Researcher: The target is a thioredoxin-like fold domain-containing protein from unclassified candidate division NC10.

Target sequence: MTMVRVEVLTAPGCRKCEAAKALVVNTIARLRQEIPDLKVEVINLADHPEVAVQYRVMATPAIAINGVLAFYGTPKEADLRQRLLEVAR

Starting minibinder: EYRFEGYFIVPFRLDGKYVMIIGKGGDEVKFYIFSSDSPEEVKREILKEAEKNPELREAVEKLKFSKDYFWFFANSQ

Folding the sequences together gives this model.
Amino acid sequence: MTMVRVEVLTAPGCRKCEAAKALVVNTIARLRQEIPDLKVEVINLADHPEVAVQYRVMATPAIAINGVLAFYGTPKEADLRQRLLEVAR
Amino acid sequence: EYRFEGYFIVPFRLDGKYVMIIGKGGDEVKFYIFSSDSPEEVKREILKEAEKNPELREAVEKLKFSKDYFWFFANSQ
Repeated sequence: MTMVRVEVLTAPGCRKCEAAKALVVNTIARLRQEIPDLKVEVINLADHPEVAVQYRVMATPAIAINGVLAFYGTPKEADLRQRLLEVAR
Repeated sequence: EYRFEGYFIVPFRLDGKYVMIIGKGGDEVKFYIFSSDSPEEVKREILKEAEKNPELREAVEKLKFSKDYFWFFANSQ
């Protein structure tokens, strides 16, 4: 059983970051029964700048899955769903 | 963290290095991350990148970077 941890990386003044948060939350809700050990965090990189260095993030919004940067911007829901299911295997 | 005119700056220490993150707000936020063993080298790298990037150059000018530079690192974690 694999825990899946999703981090939504945000920053001050990021207008599209709320849409990215919403996409992730909605996608996770639909996957809860398929991936029961699935967690989400929203991380503001100005509050946690070590995370930006760790991931070498160049833009927000960004999405990391299990400590690995997976998407820049707001992905399509189908792409996010597919990636989460792949990681959960 | 310091914000001005749609930019933000986060100076901090990590693993014995001086680090500065500079970001520009917008639809998506773009970052510049600078890390070095000394504050002076961090400043030089920021100014070098500002030569290539008009928005970063504007941020550096508005911050009056040379006057307040050590203050940023004195207040970092």

Modeller: All structures and binding outcomes here are computed predictions, not measurements.

Researcher: Binder V10, on strand 2, rests against target A46 and P49. Would V10→A bind better or worse than the starting design?

Modeller: Worse; predicted binding drops. Alanine loses target A46 and only grazes P49, probably because it is too short to fill the space valine occupies.

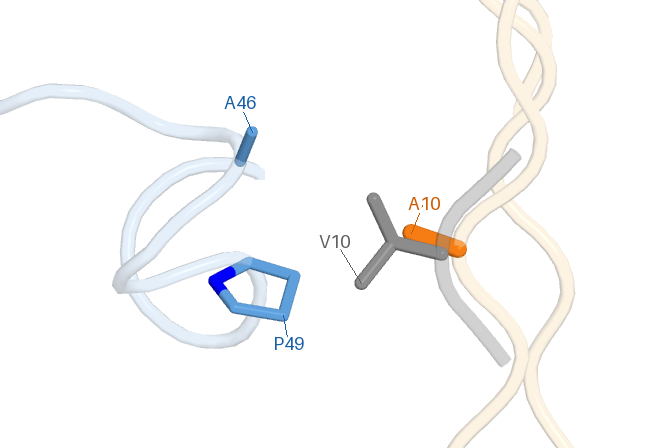
V10→A near target A46 and P49, with the old side chain gray, the new one orange and target residues blue. Throughout, dashed lines are the polar contacts of just the one model drawn; the text counts only contacts that most of the models share.

Researcher: Binder loop residue E28 lies against target P61. Does E28→K improve binding?

Modeller: No, it makes predicted binding worse. Lysine only brushes target T60 and P61. Looser packing may be responsible, though the reversed charge could also matter.

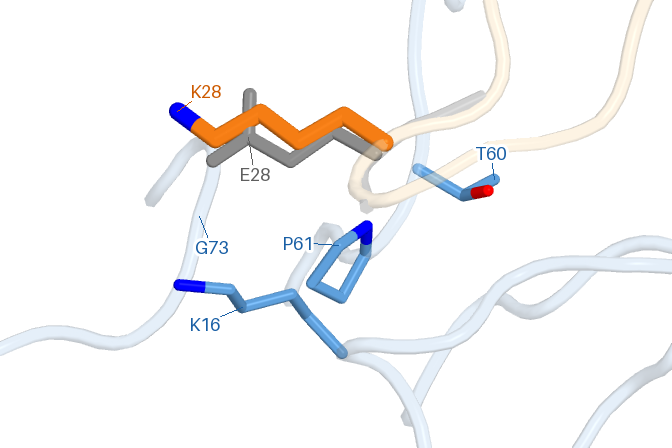
E28→K with target K16, T60, P61 and G73.

Researcher: Binder D27 forms a salt bridge with target R15 and meets K16 through packing and a backbone hydrogen bond. Does D27→E gain or lose affinity?

Modeller: Neither, as modelled. Glutamate retains those interactions and adds a backbone hydrogen bond to target R15. Either acid seems able to reach the arginine, and D27 stays.

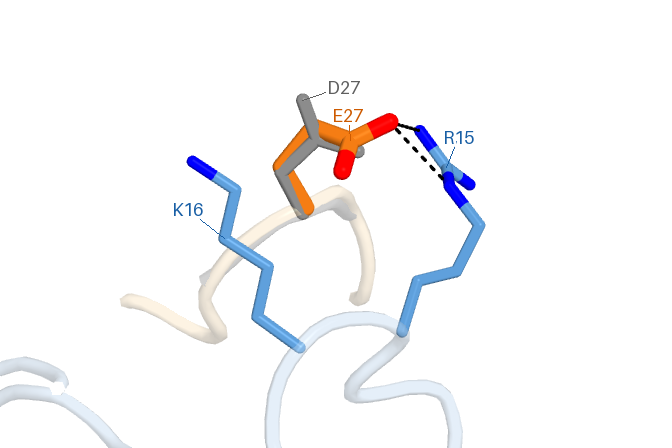
D27→E beside target R15 and K16.

Researcher: Binder F12 touches target P49, E50 and V53, and binder I21 also meets P49. What is your call on F12→H + I21→M: keep, cut or indifferent?

Modeller: Indifferent; predicted binding is flat, so the starting design stands. Histidine holds only target P49, while methionine reaches L45 and P49. Other contacts shift too: binder L14 gains target E50, for example, and binder V10 loses P49. Gains and losses may cancel.

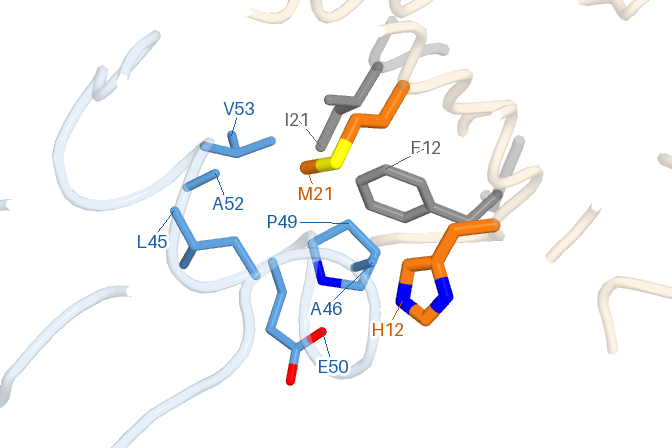
F12→H + I21→M with target L45, A46, P49, E50, A52 and V53.

Researcher: F12→Q alone replaces that same ring over target P49, E50 and V53. Is it better or worse than the best design so far?

Modeller: Far worse in the prediction, with no reliable bound arrangement. Glutamine is flexible and polar, so it may cover this patch poorly. Histidine at least retains a ring, although its result comes paired with I21→M.

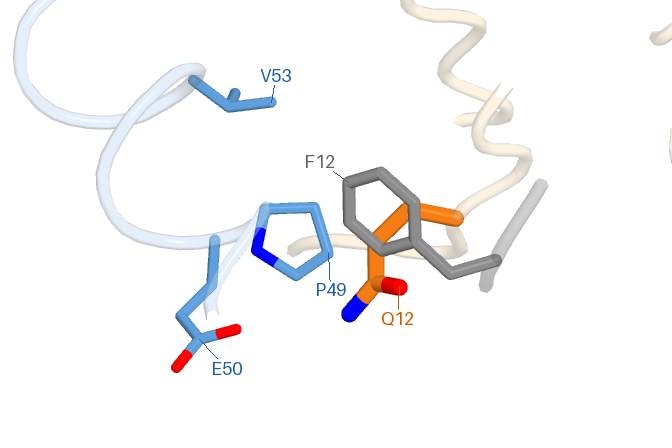
F12→Q near target P49, E50 and V53.

Researcher: Binder F31, on strand 4, contacts target A11, L45 and V57 through T60, with a backbone hydrogen bond to M58. Does F31→E help?

Modeller: No, expected binding is far worse, and the binder cannot be placed with confidence. The likely cost is burying a charge against a largely nonpolar surface.

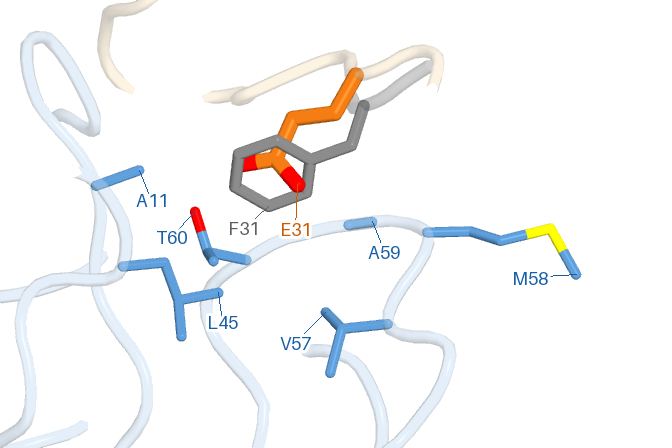
F31→E laid onto the earlier design's pose, with target A11, L45 and V57 through T60.

Researcher: Does F31→L, facing that same patch, gain or lose affinity?

Modeller: It gains predicted affinity and becomes the best design so far. Leucine keeps the backbone bond to target M58 but packs against just V57 and M58. The reduced contacts don't explain the gain; perhaps a smaller hydrophobic side chain fits more comfortably.

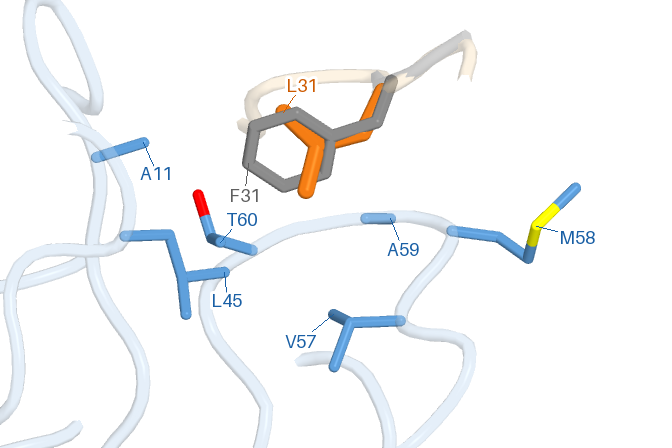
F31→L with target A11, L45 and V57 through T60.

Researcher: With L31 in place, binder F8 on strand 2 sits against target A11 and P12. Is F8→W one to keep?

Modeller: I'm indifferent; computed binding is flat, so F8 stays. Tryptophan keeps those contacts, reaches target A46 and hydrogen-bonds to the P12 backbone. Accommodating the larger ring may offset these additions.

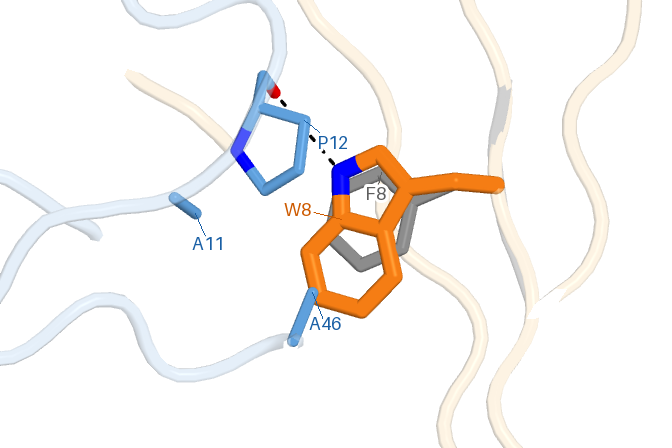
F8→W beside target A11, P12 and A46.

Researcher: Binder D27 still engages target R15 and K16. Would D27→E bind better or worse in the L31 design?

Modeller: Neither; the prediction is about the same, and D27 remains. The salt bridge to target R15 persists, as do the packing and backbone bond with K16, again suggesting that the acid's length matters little.

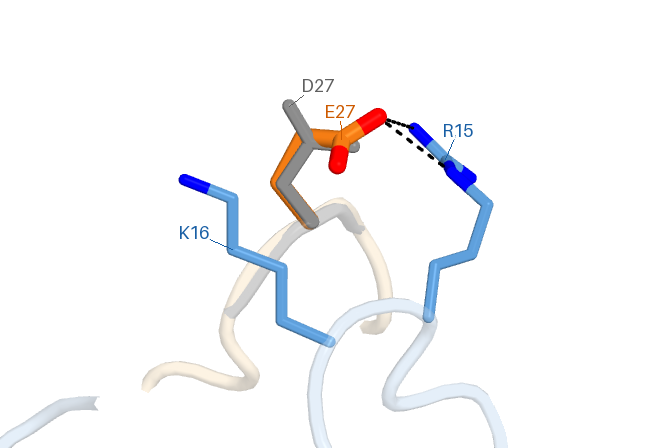
D27→E with target R15 and K16.

Researcher: Binder I21, on strand 3, touches target P49, and binder E28 touches target P61. Does I21→R + E28→Q improve binding?

Modeller: No, it makes predicted binding far worse, leaving no trustworthy pose. Arginine may put a charge where nonpolar packing is needed, and glutamine removes a possibly useful acid. I can't assign the loss to either alone.

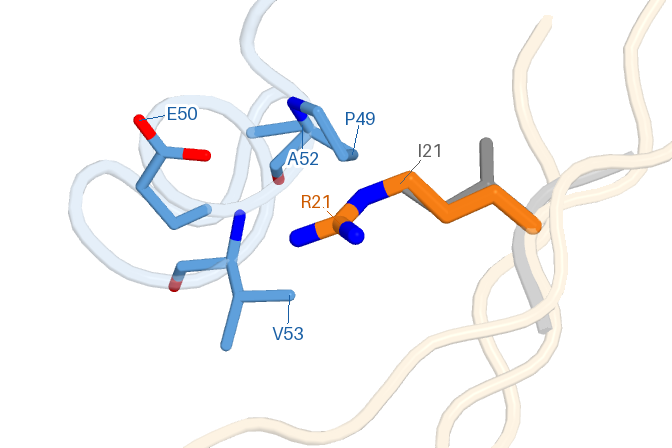
I21→R laid onto the earlier design's pose, near target P49, E50, A52 and V53.

Researcher: F8→E replaces the binder's ring against target A11 and P12. Does affinity rise or fall?

Modeller: It is predicted to fall. Glutamate keeps only target P12, and binder V10 loses target A46, although binder F12 gains target V53 and binder E28 gains target T60. Since phenylalanine and tryptophan fare alike here, the patch probably prefers a hydrophobic ring to a charge.

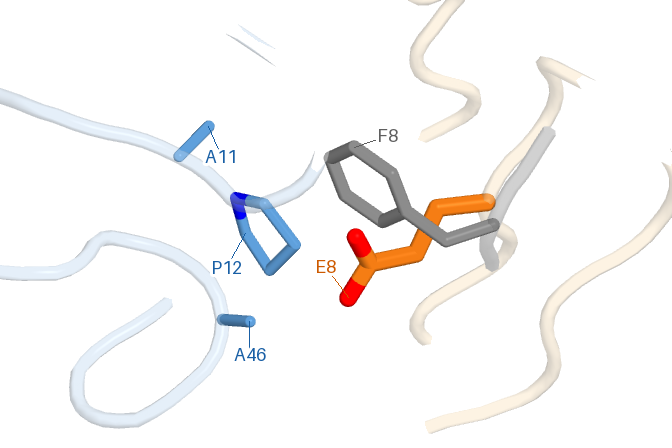
F8→E near target A11, P12 and A46.

Researcher: Binder E1 sits near the like charge of target D47, while binder K17 makes no lasting target contact. Keep or cut E1→Q + K17→L?

Modeller: Keep; predicted binding improves, and both mutations join L31 in the best design so far. Glutamine grazes target A46, and leucine has no stable contact with the target. Relief of charge repulsion is plausible, but L17 could act through the binder's own fold, and neither mutation appears alone.

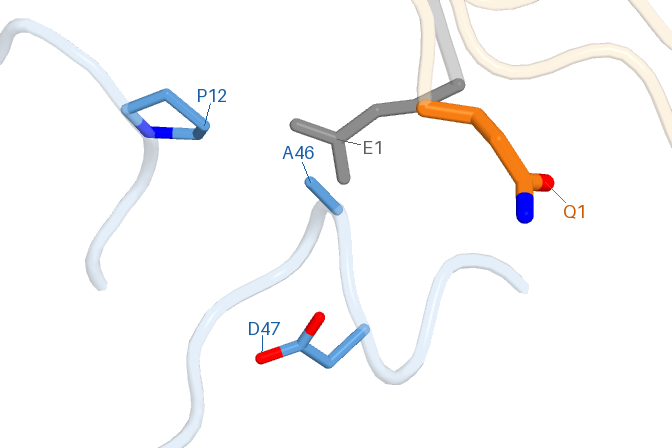
E1→Q with target P12, A46 and D47.

Researcher: Binder V19 just brushes target V53, and binder K67, on helix 3, has no consistent target contact. Is V19→R + K67→R better or worse?

Modeller: Neither; modelled binding is about the same, so the pair is left out. Binder R19 packs against target V53, while binder R67 stays uninvolved. Binder F12 trades target E50 for V53, so the packing seems rearranged without net benefit.

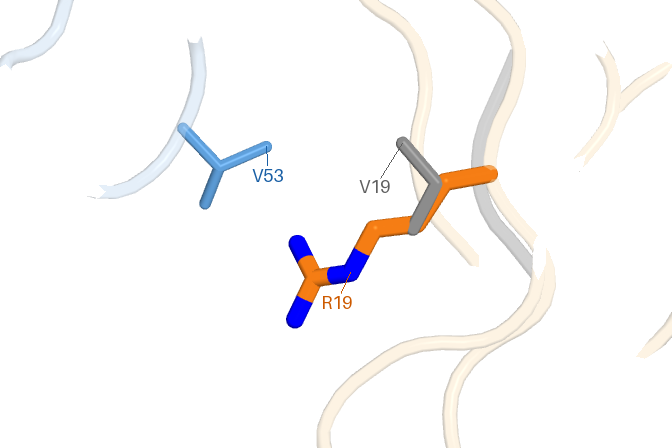
V19→R beside target V53.

Researcher: Binder D27 pairs with target R15 and contacts K16, and binder I33 on strand 4 rests on target A52. Does D27→Q + I33→W improve binding?

Modeller: No, predicted binding is far worse. Glutamine has backbone bonds to target R15 and K16 and still lies against K16, but the salt bridge is gone. Tryptophan meets target M58 instead of A52. The lost charge pair, the added bulk or both could be responsible.

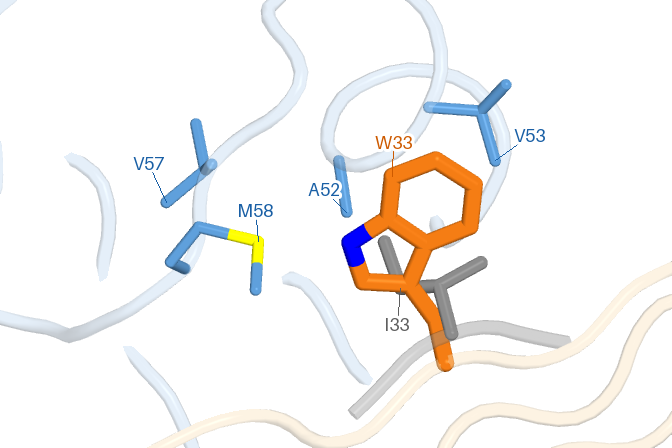
I33→W with target A52, V53, V57 and M58.

Researcher: Binder F8 covers target A11 and P12, and binder V19 skims target V53. Does F8→W + V19→M gain or lose affinity?

Modeller: It loses predicted affinity. Tryptophan again adds target A46 and the bond to the P12 backbone, methionine settles against target V53, and binder F12 swaps target E50 for V53. These contacts don't explain the drop. F8→W alone is neutral in an earlier design, but the changed background prevents blaming methionine outright.

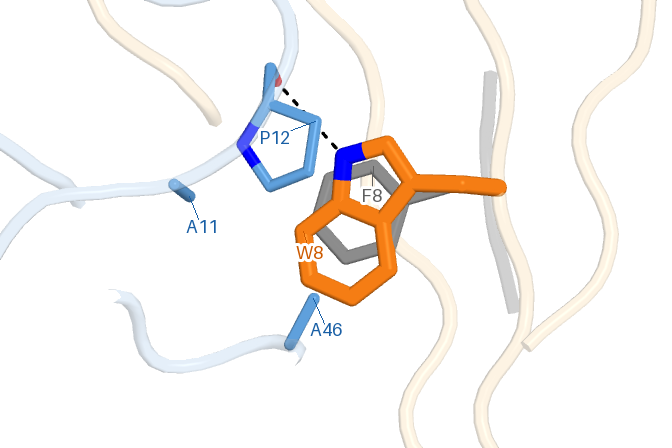
F8→W near target A11, P12 and A46.

Researcher: Binder I9, on strand 2, has no regular contact with the target. What is your call on I9→L?

Modeller: Indifferent; expected binding is flat, and I9 stays. Leucine doesn't engage the target either, so this conservative mutation probably leaves the interface undisturbed.

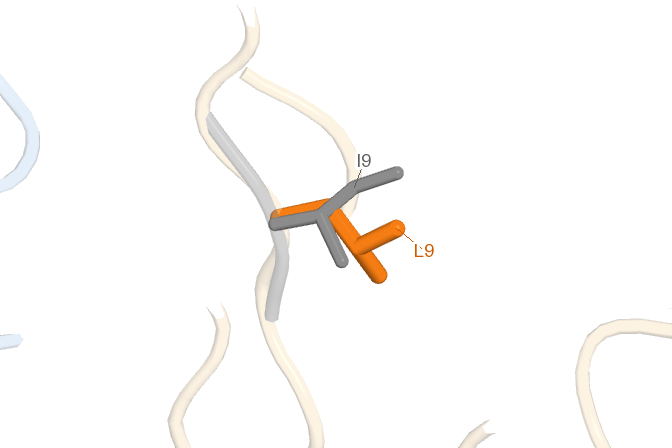
I9→L, with no target residue close enough to draw.

Researcher: Which design is best overall?

Modeller: The one carrying E1→Q + K17→L + F31→L. It has a confidently modelled interface and is predicted to bind far better than the start.

Its sequence: QYRFEGYFIVPFRLDGLYVMIIGKGGDEVKLYIFSSDSPEEVKREILKEAEKNPELREAVEKLKFSKDYFWFFANSQ

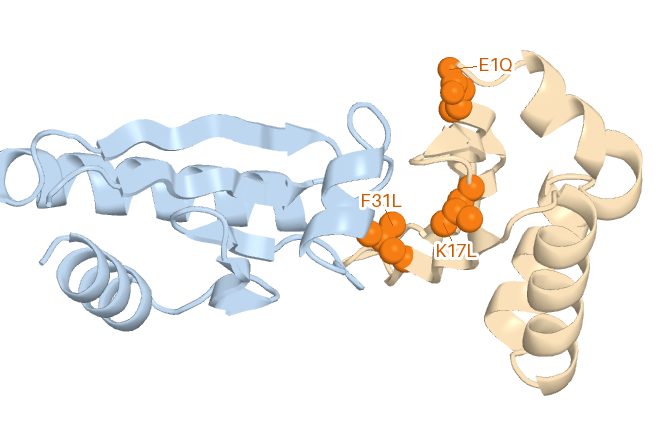
The whole final complex, with the target pale blue, the binder pale orange and side chains that differ from the start as orange spheres.

Researcher: What does this target want from a binder?

Modeller: The predictions favor a hydrophobic strand face beside a hydrogen-bonded loop. On that face, binder F8 covers target A11 and P12, with binder R3 also against P12. Binder V10, F12 and I21 gather around target P49, while binder L14 and I33 meet target V53 and A52, respectively. The preferred side chains appear to be rings at 8 and 12, valine over alanine at 10, and leucine over phenylalanine at 31, against target V57 and M58.

Backbone hydrogen bonds link binder G26 to target G13 and R15, D27 to K16, V29 to T60, and L31 to M58. Either acid at binder position 27 pairs with target R15, and glutamate is favored over lysine at binder position 28.

The predictions argue against acids at binder positions 8 and 31 and glutamine at 12. Less certainly, because the evidence comes from paired mutations, they disfavor arginine at 21, tryptophan at 33, losing the acid at 27, and keeping an acid at position 1 near target D47. Extra contacts alone do not promise better predicted binding; matching each patch in size and polarity seems to matter more.